Mutations in a nanobody against an MmcQ/YjbR family protein

The target was an MmcQ/YjbR family DNA-binding protein from Phyllobacteriaceae, possibly a single domain of it.

Target sequence: MMTEEDFRALALSMPQTVEDSHFDVADFRVGGHIFATFRTQDGRAVVKLSPEEQILFREQAEALFTPVPGSWGEKGWTMIALEKIEPDLLRQAMHLAWRSVAPRALL

Starting nanobody, numbered sequentially along the chain: EVQLVESGGGLVQAGESLRLSCAASGSISDAFSVGWYRQPPGKQREGVAAIFFLGNISYAESVKGRFAISKANAKNTVYLQMNSLRPEDTAVYYCKVILESDYYWGQGTQVTVSS

This is the structural model for those sequences.
């Protein structure tokens, strides 16, 4: 349903978001803080949710939201099934990720 | 703030091996990425190898099969094992660590490979 290009466009639509690339990994930042990443090699998309938000999204759609293994997942970093997710749900998750790290002046 | 200090560079002959170390003054267990970059003479800085927070490792095509990146979280240290060195591997090698909100570069260590 959603592509790499869709994920990238959505991330960059968040206020004052910049993209940087490291090998085959892109990260998306606001105020210097990373809130989303994408690995081109295997299409792995990740957003930074709070642990509480991660639980809520998984209750709604467990197959779409997989915690990153280990302590990263415990902090709320969540893999997104782009091929299955609906645009509105991805937008909600992306916006929350952006808000979690955005400078207070932008909120 | 995290400081990065590279060591292990030097002058070697083609075909020999070197192991670079990058000691961090702070924890790297929560790094988004730890990696090595290099700047050959007269060229732009280029990526060599990196470990990302999901555990994946990326290598530049020119070093695949010869170089191996690793890290020891308990020692806050990143390593680059460089085997079968070639003159074109001559460069200043830089350590880079990307944390949640900041990134840091080391000062660099010179590697010179003579034919």
């Amino acid at each position: 349903m959603m592509t790499e290009e869709d994920f990238r466009a959505l991330a960059l639509s968040m206020p004052q978001t910049v993209e940087d690339s490291h090998f085959d990994v892109a990260d998306f930042r606001v105020g210097g803080h990373i809130f989303a990443t994408f690995r081109t090699q295997d299409g792995r998309a990740v957003v930074k949710l709070s642990p509480e938000e991660q639980i809520l999204f998984r209750e709604q759609a467990e197959a779409l939201f997989t915690p990153v293994p280990g302590s990263w997942g415990e902090k709320g970093w969540t893999m997104i099934a782009l091929e299955k997710i609906e645009p509105d749900l991805l937008r909600q998750a992306m916006h929350l990720a952006w808000r979690s790290v955005a400078p207070r002046a932008l909120l | 703030e995290v400081q990065l200090v590279e060591s292990g560079g030097g002058l070697v002959q083609a075909g020999e091996s070197l192991r670079l170390s990058c000691a961090a003054s702070g924890s790297i267990s929560d790094a988004f990425s730890v990696g090595w970059y290099r700047q050959p003479p007269g060229k732009q800085r280029e990526g060599v190898a990196a470990i990302f927070f999901l555990g994946n490792i990326s290598y530049a095509e020119s070093v695949k099969g010869r170089f191996a990146i690793s890290k020891a979280n308990a020692k806050n240290t990143v390593y680059l094992q460089m085997n079968s060195l070639r003159p074109e591997d001559t460069a200043v090698y830089y350590c880079k660590v990307i944390l949640e909100s900041d990134y840091y570069w080391g000062q660099g260590t010179q590697v010179t490979v003579s034919s």

All structures and effects on binding described here were computed, and none was tested by experiment.

Mutant 1. Once S58->P was made in CDR2, the predicted interaction with the target was strengthened relative to the starting design. Serine had rested against target F23 and formed a hydrogen bond with target D24, both in a loop. Proline gave up that bond but kept the F23 contact, and its nonpolar ring may have suited the aromatic side chain better. Elsewhere, binder K96 gained a hydrogen bond to target H22, and binder Y103 met target R29. This mutant became the baseline.

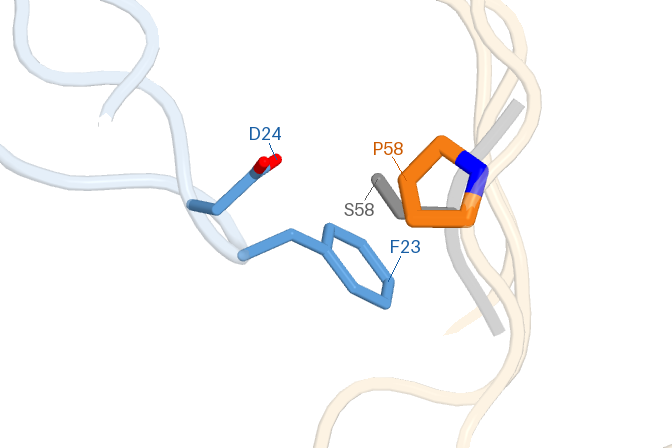
S58->P beside target F23 and D24, with the old side chain in gray, the new one in orange and target residues in blue. Throughout, dashed lines are the polar contacts of just the one model drawn; only those that persist from model to model count as bonds in the text.

Mutant 2. The D30->S variant, changed in CDR1, was predicted to bind about as strongly as the baseline. Aspartate had only grazed target S71, W72 and K75, and serine only grazed W72. The acid was apparently contributing little in this pose, so removing its charge had little effect. The mutation was not carried forward.

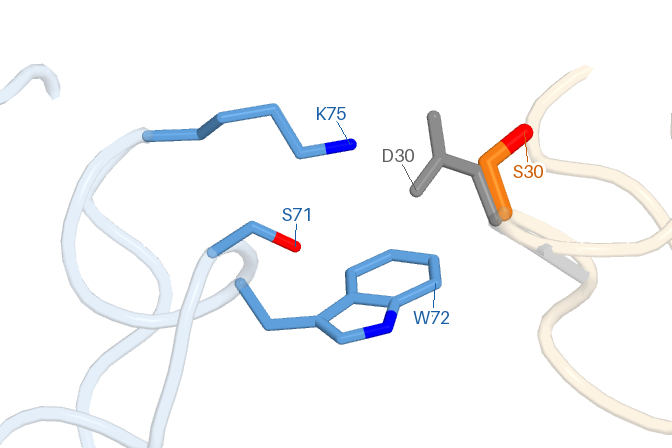
D30->S with target S71, W72 and K75.

Mutant 3. P58->A in CDR2 was annotated as affinity-reducing in the prediction. Alanine still lay against target F23, as proline had, so the contact partners alone did not explain the loss. A methyl group offers less surface than a proline ring and does not restrain the backbone in the same way, and either difference could have mattered. P58 stayed.

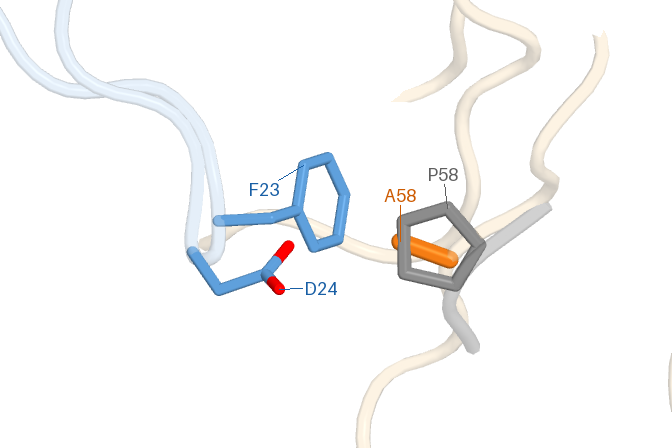
P58->A with target F23 and D24.

Mutant 4. What F52->L in CDR2 produced was much weaker predicted binding. Phenylalanine had fitted against target H22, F23 and V25, whereas leucine made only glancing contact with H22, D24 and V25. The hydrogen bond from binder K96 to target H22 also disappeared, as did the contact of binder E100 with target W72. Hydrophobic character alone was evidently insufficient, and this partly aromatic patch seemed to need the reach and flat face of a ring. F52 was retained.

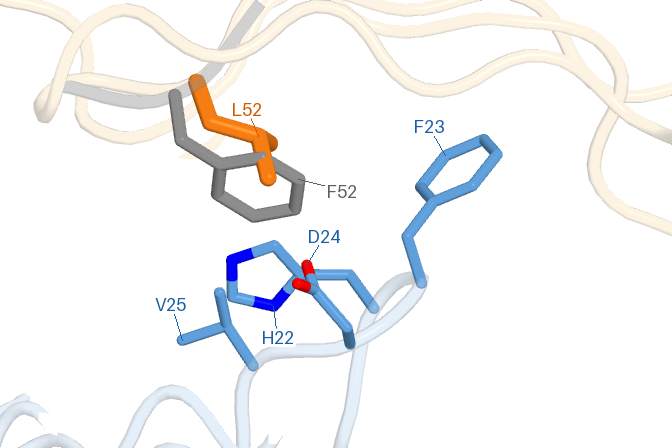
F52->L with target H22, F23, D24 and V25.

Mutant 5. Once N56->E in CDR2 and E100->I in CDR3 were made together, the modeled interaction was severely undermined. In the baseline, N56 had lain along target R39 and hydrogen-bonded to it. E100 had formed a backbone-to-backbone hydrogen bond with target I34, salt bridges with target K48 and K75, and a contact with target W72. The mutant could not be placed reliably on the target, so there were no new contacts to compare. Removing an acid from beside the lysines was a plausible cause, but its effect could not be separated from that of the change at 56. Both mutations were dropped.

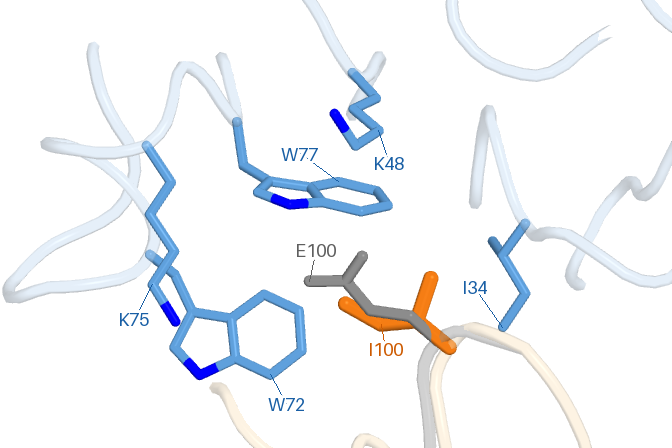
E100->I with target I34, K48, W72, K75 and W77.

Mutant 6. The N56->D variant was predicted to bind less strongly. Aspartate stayed against target R39 and replaced the neutral hydrogen bond with salt bridges to R39 and R44, while binder L54 also came into contact with R44. These apparent gains did not account for the outcome. The cost of stripping water from a carboxylate, or the nearby negative charge of target D24, may have outweighed them. The baseline kept N56.

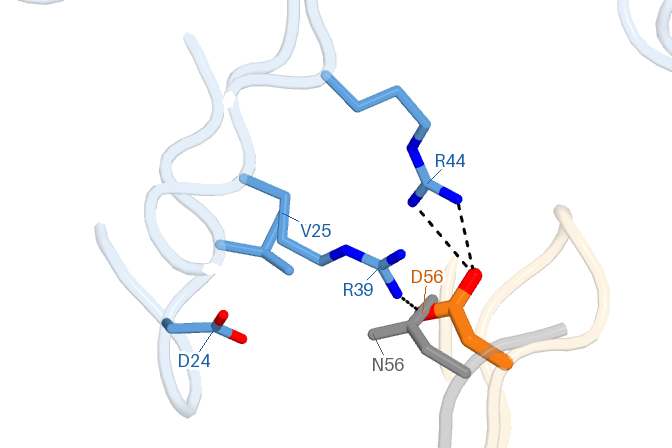
N56->D with target D24, V25, R39 and R44.

Mutant 7. The computed annotation for F32->I in CDR1 was strongly affinity-reducing. Phenylalanine had nestled among target I34, T37, W72 and W77. Isoleucine kept I34 and the tryptophans but no longer reached T37, and a new contact between binder F53 and target W77 did not compensate. A shorter, branched side chain probably filled this tryptophan-lined site less well than a flat aromatic ring. F32 stayed.

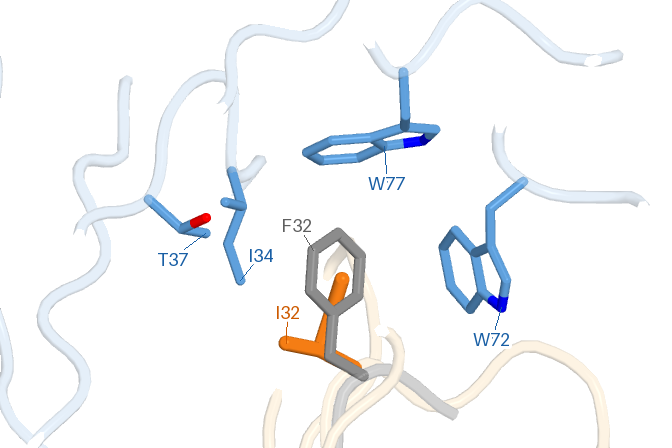
F32->I with target I34, T37, W72 and W77.

Mutant 8. L99->M in CDR3 produced tighter predicted binding. Leucine had only brushed target I34, whereas M99 made a backbone hydrogen bond to target R29, as did binder E100. Binder D30 gained a salt bridge with target K75 and binder F53 reached target T37, while E100 lost its contacts with K75 and W72. Because the new bond at 99 ran through the backbone, the flexible methionine may have acted indirectly, by letting the loop settle differently. The baseline now carried P58 and M99.

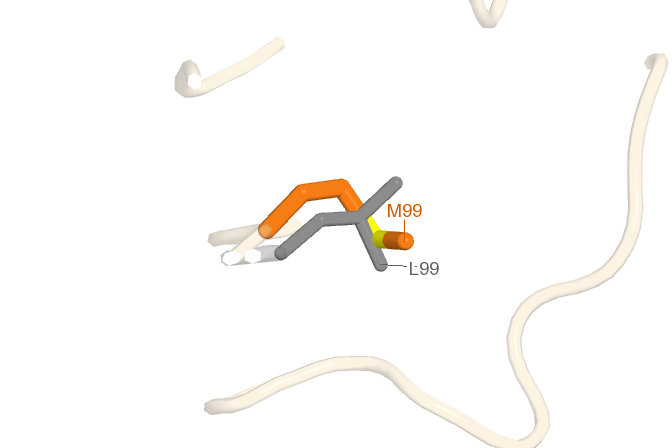
L99->M, with no target residue near enough to be drawn.

Mutant 9. Once N56->D was made again, now alongside M99, the predicted interaction was undermined. Aspartate again exchanged the hydrogen bond to target R39 for salt bridges with R39 and R44. This time its neighbors also lost contacts: binder F53 with target T37, and binder L54 with target R39 and V46. The same result on two baselines suggested that a neutral amide suited this position better than an acid, despite the arginines nearby. The mutation was discarded.

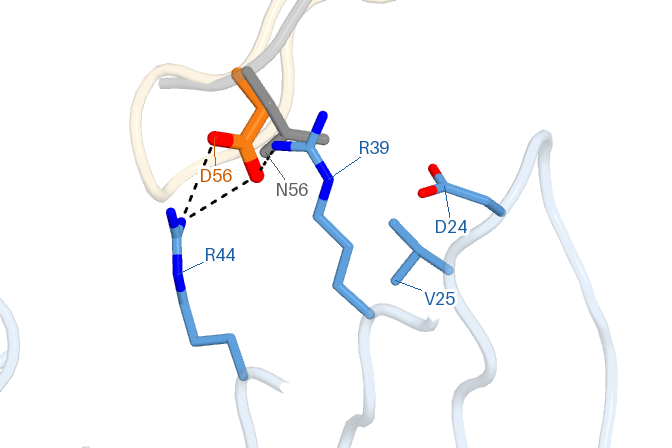
N56->D on the M99 baseline, with target D24, V25, R39 and R44.

Mutant 10. The K96->R variant, changed in CDR3, was expected to bind about as strongly as the baseline. Arginine preserved the hydrogen bond that lysine had made to target H22 and added a salt bridge with target D20. The extra pairing brought no clear benefit, perhaps because water competed for these charged groups. Either basic residue appeared to serve, and K96 was kept.

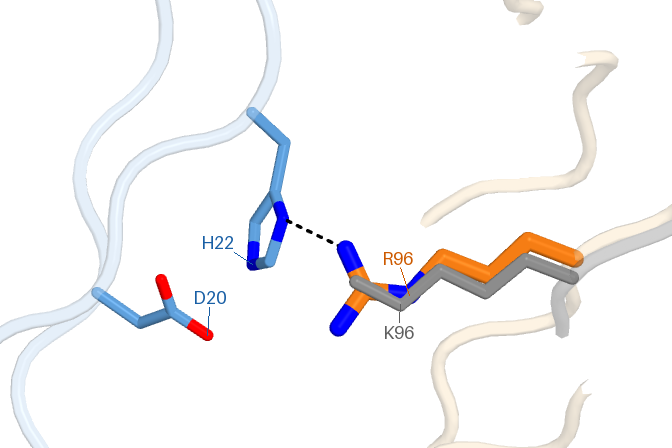
K96->R with target D20 and H22.

Mutant 11. P58->L was annotated as sharply reducing the expected affinity. Proline had sat against target F23, but with leucine no dependable arrangement of the complex emerged, leaving the cause uncertain. Leucine may have been too bulky beside the target loop, or the backbone may have needed proline's restraint. Since serine, alanine and leucine all fared worse, proline's advantage seemed to involve its shape as well as its nonpolar surface. It remained in the baseline.

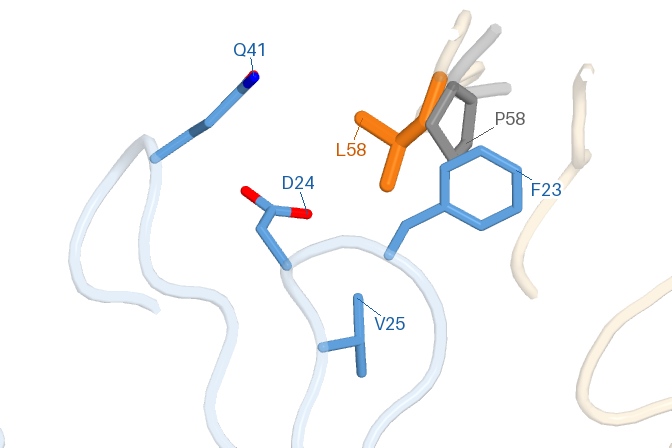
P58->L with target F23, D24, V25 and Q41.

Mutant 12. What N56->T and M99->L together produced was much weaker modeled binding. Threonine kept both the contact and the hydrogen bond that asparagine had made with target R39. Leucine lost the backbone hydrogen bond to target R29 and only skimmed R29 and I34. Binder E100 regained target W72 and K75, but binder D30 lost K75, F53 lost target T37 and L54 lost target R39. Much of this reversed the changes seen in mutant 8, so the return to leucine probably contributed, although the share due to threonine was unknown. Neither mutation was kept.

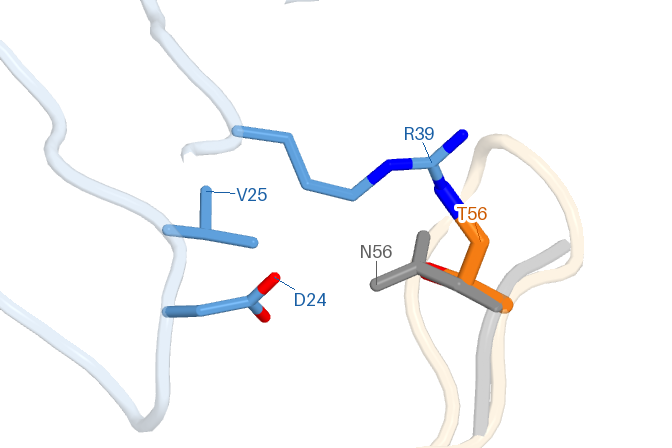
N56->T with target D24, V25 and R39.

Mutant 13. Once Y103->D was made in CDR3, the computed interaction was strengthened. Tyrosine had hydrogen-bonded to target D20 and leaned against target R29. Aspartate formed a salt bridge with R29 instead, although this put it near the like charge of D20. Binder K96 added a close contact with target H22, while binder M99 and E100 lost their backbone hydrogen bonds to R29. Direct charge pairing with this arginine apparently outweighed both the repulsion and the lost bonds. D103 joined P58 and M99 in the baseline.

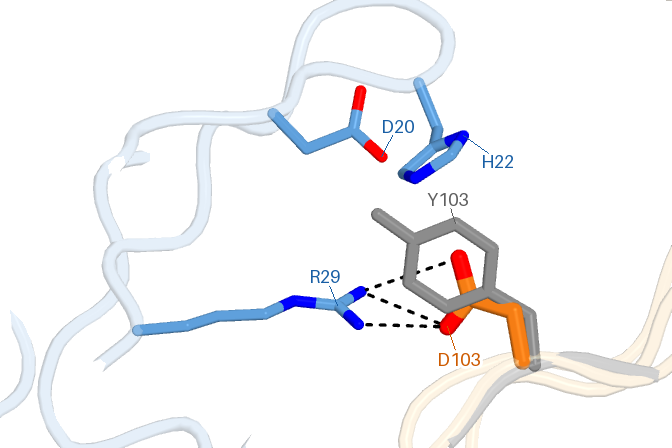
Y103->D with target D20, H22 and R29.

Mutant 14. The variant combining D30->S in CDR1 with S101->K in CDR3 was predicted to bind more strongly. At 30, the salt bridge with target K75 gave way to a faint contact with target W72. At 101, serine had scarcely reached target G32 and H33, whereas the longer lysine lay against H33. Next to it, binder D102 gained a backbone-to-backbone hydrogen bond with target G32. The new contacts made lysine the likelier contributor, but it was not tried alone, and D30->S had been neutral only on an earlier baseline that lacked its salt bridge. Both mutations were carried forward.

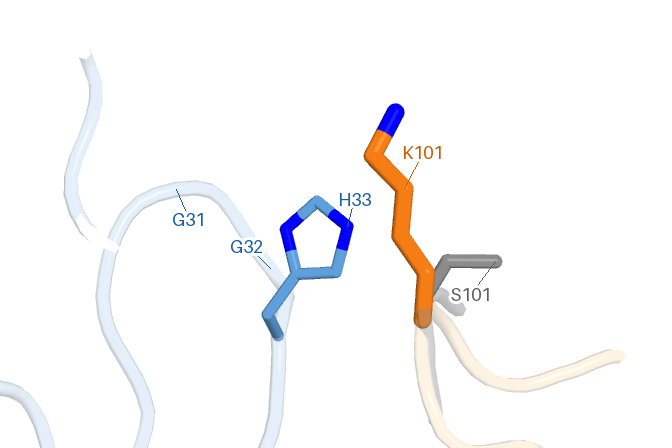
S101->K with target G31, G32 and H33.

Mutant 15. The pair I98->N and E100->N, both in CDR3, was annotated as greatly lowering predicted affinity. I98 had pressed against target H22, whereas N98 made only marginal contact with target D27, R29 and I34. E100 had held the backbone of target I34, paired with K48 and K75, and touched W72; N100 replaced all of this with a hydrogen bond to target H33. Binder F32 also lost target T37, L54 lost target R39, and D102 lost its bond to target G32. Removing either the nonpolar contact or the charge could have unsettled the loop, and the baseline was left unchanged.

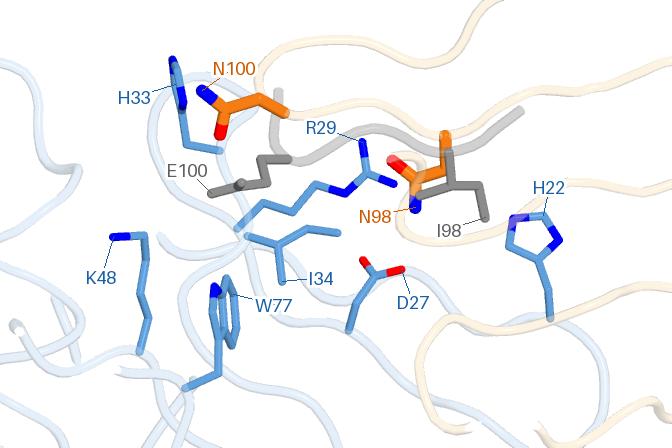
I98->N and E100->N with target H22, D27, R29, H33, I34, K48 and W77.

Mutant 16. I98->H on its own produced much weaker predicted binding. Histidine lost the isoleucine's contact with target H22 and instead lay against target D27, R29 and I34, with a hydrogen bond to R29. Binder F32 and F53 both lost contact with target T37. The new polar contacts may have come at the expense of the fit elsewhere. Together with mutant 15, this suggested that position 98 preferred a nonpolar side chain against H22, and I98 was retained.

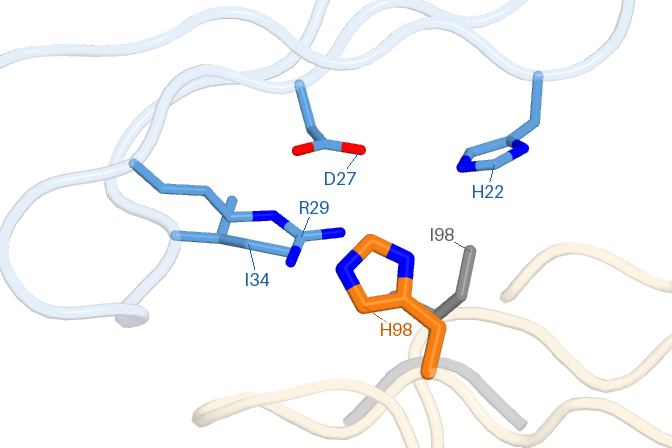
I98->H with target H22, D27, R29 and I34.

The best design overall was mutant 14, which carried D30->S, S58->P, L99->M, S101->K and Y103->D. It was predicted to bind far better than the starting nanobody, and its interface was modeled with confidence.

Final sequence: EVQLVESGGGLVQAGESLRLSCAASGSISSAFSVGWYRQPPGKQREGVAAIFFLGNIPYAESVKGRFAISKANAKNTVYLQMNSLRPEDTAVYYCKVIMEKDDYWGQGTQVTVSS

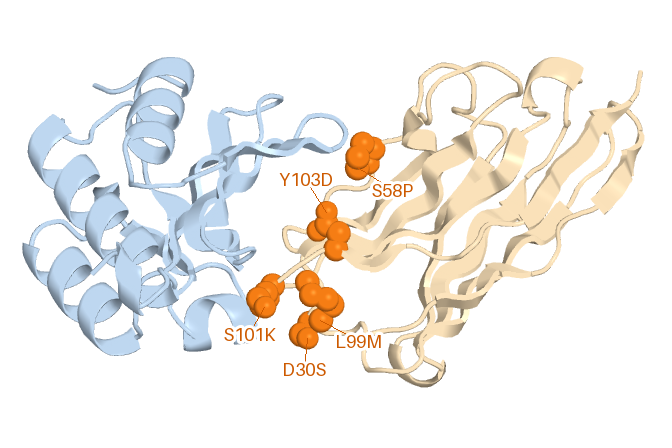
The final complex, with the target in pale blue, the binder in pale orange and the side chains that differ from the start as orange spheres.

The predictions favored a binder with aromatic rings at two sites: F32 among target I34, T37, W72 and W77, and F52 against target H22, F23 and V25. Around the latter patch, they favored proline at 58 against F23, isoleucine at 98 against H22, and either lysine or arginine at 96 to hydrogen-bond with H22. Binder Y37, A50, F53 and L54 also lined the interface but were not varied.

In CDR3, the predictions favored methionine over leucine at 99 and aspartate at 103, opposite target R29. They also supported glutamate at 100, near target K48 and K75, and lysine at 101, against target H33, although these positions were changed only in paired mutations. Near target R39, neutral asparagine was preferred at 56. The changes to avoid were aliphatic replacements for F32 or F52, polar residues at 98, alanine or leucine at 58, and aspartate at 56. An added salt bridge did not reliably improve predicted binding, whereas disturbing the snug nonpolar contacts repeatedly weakened it.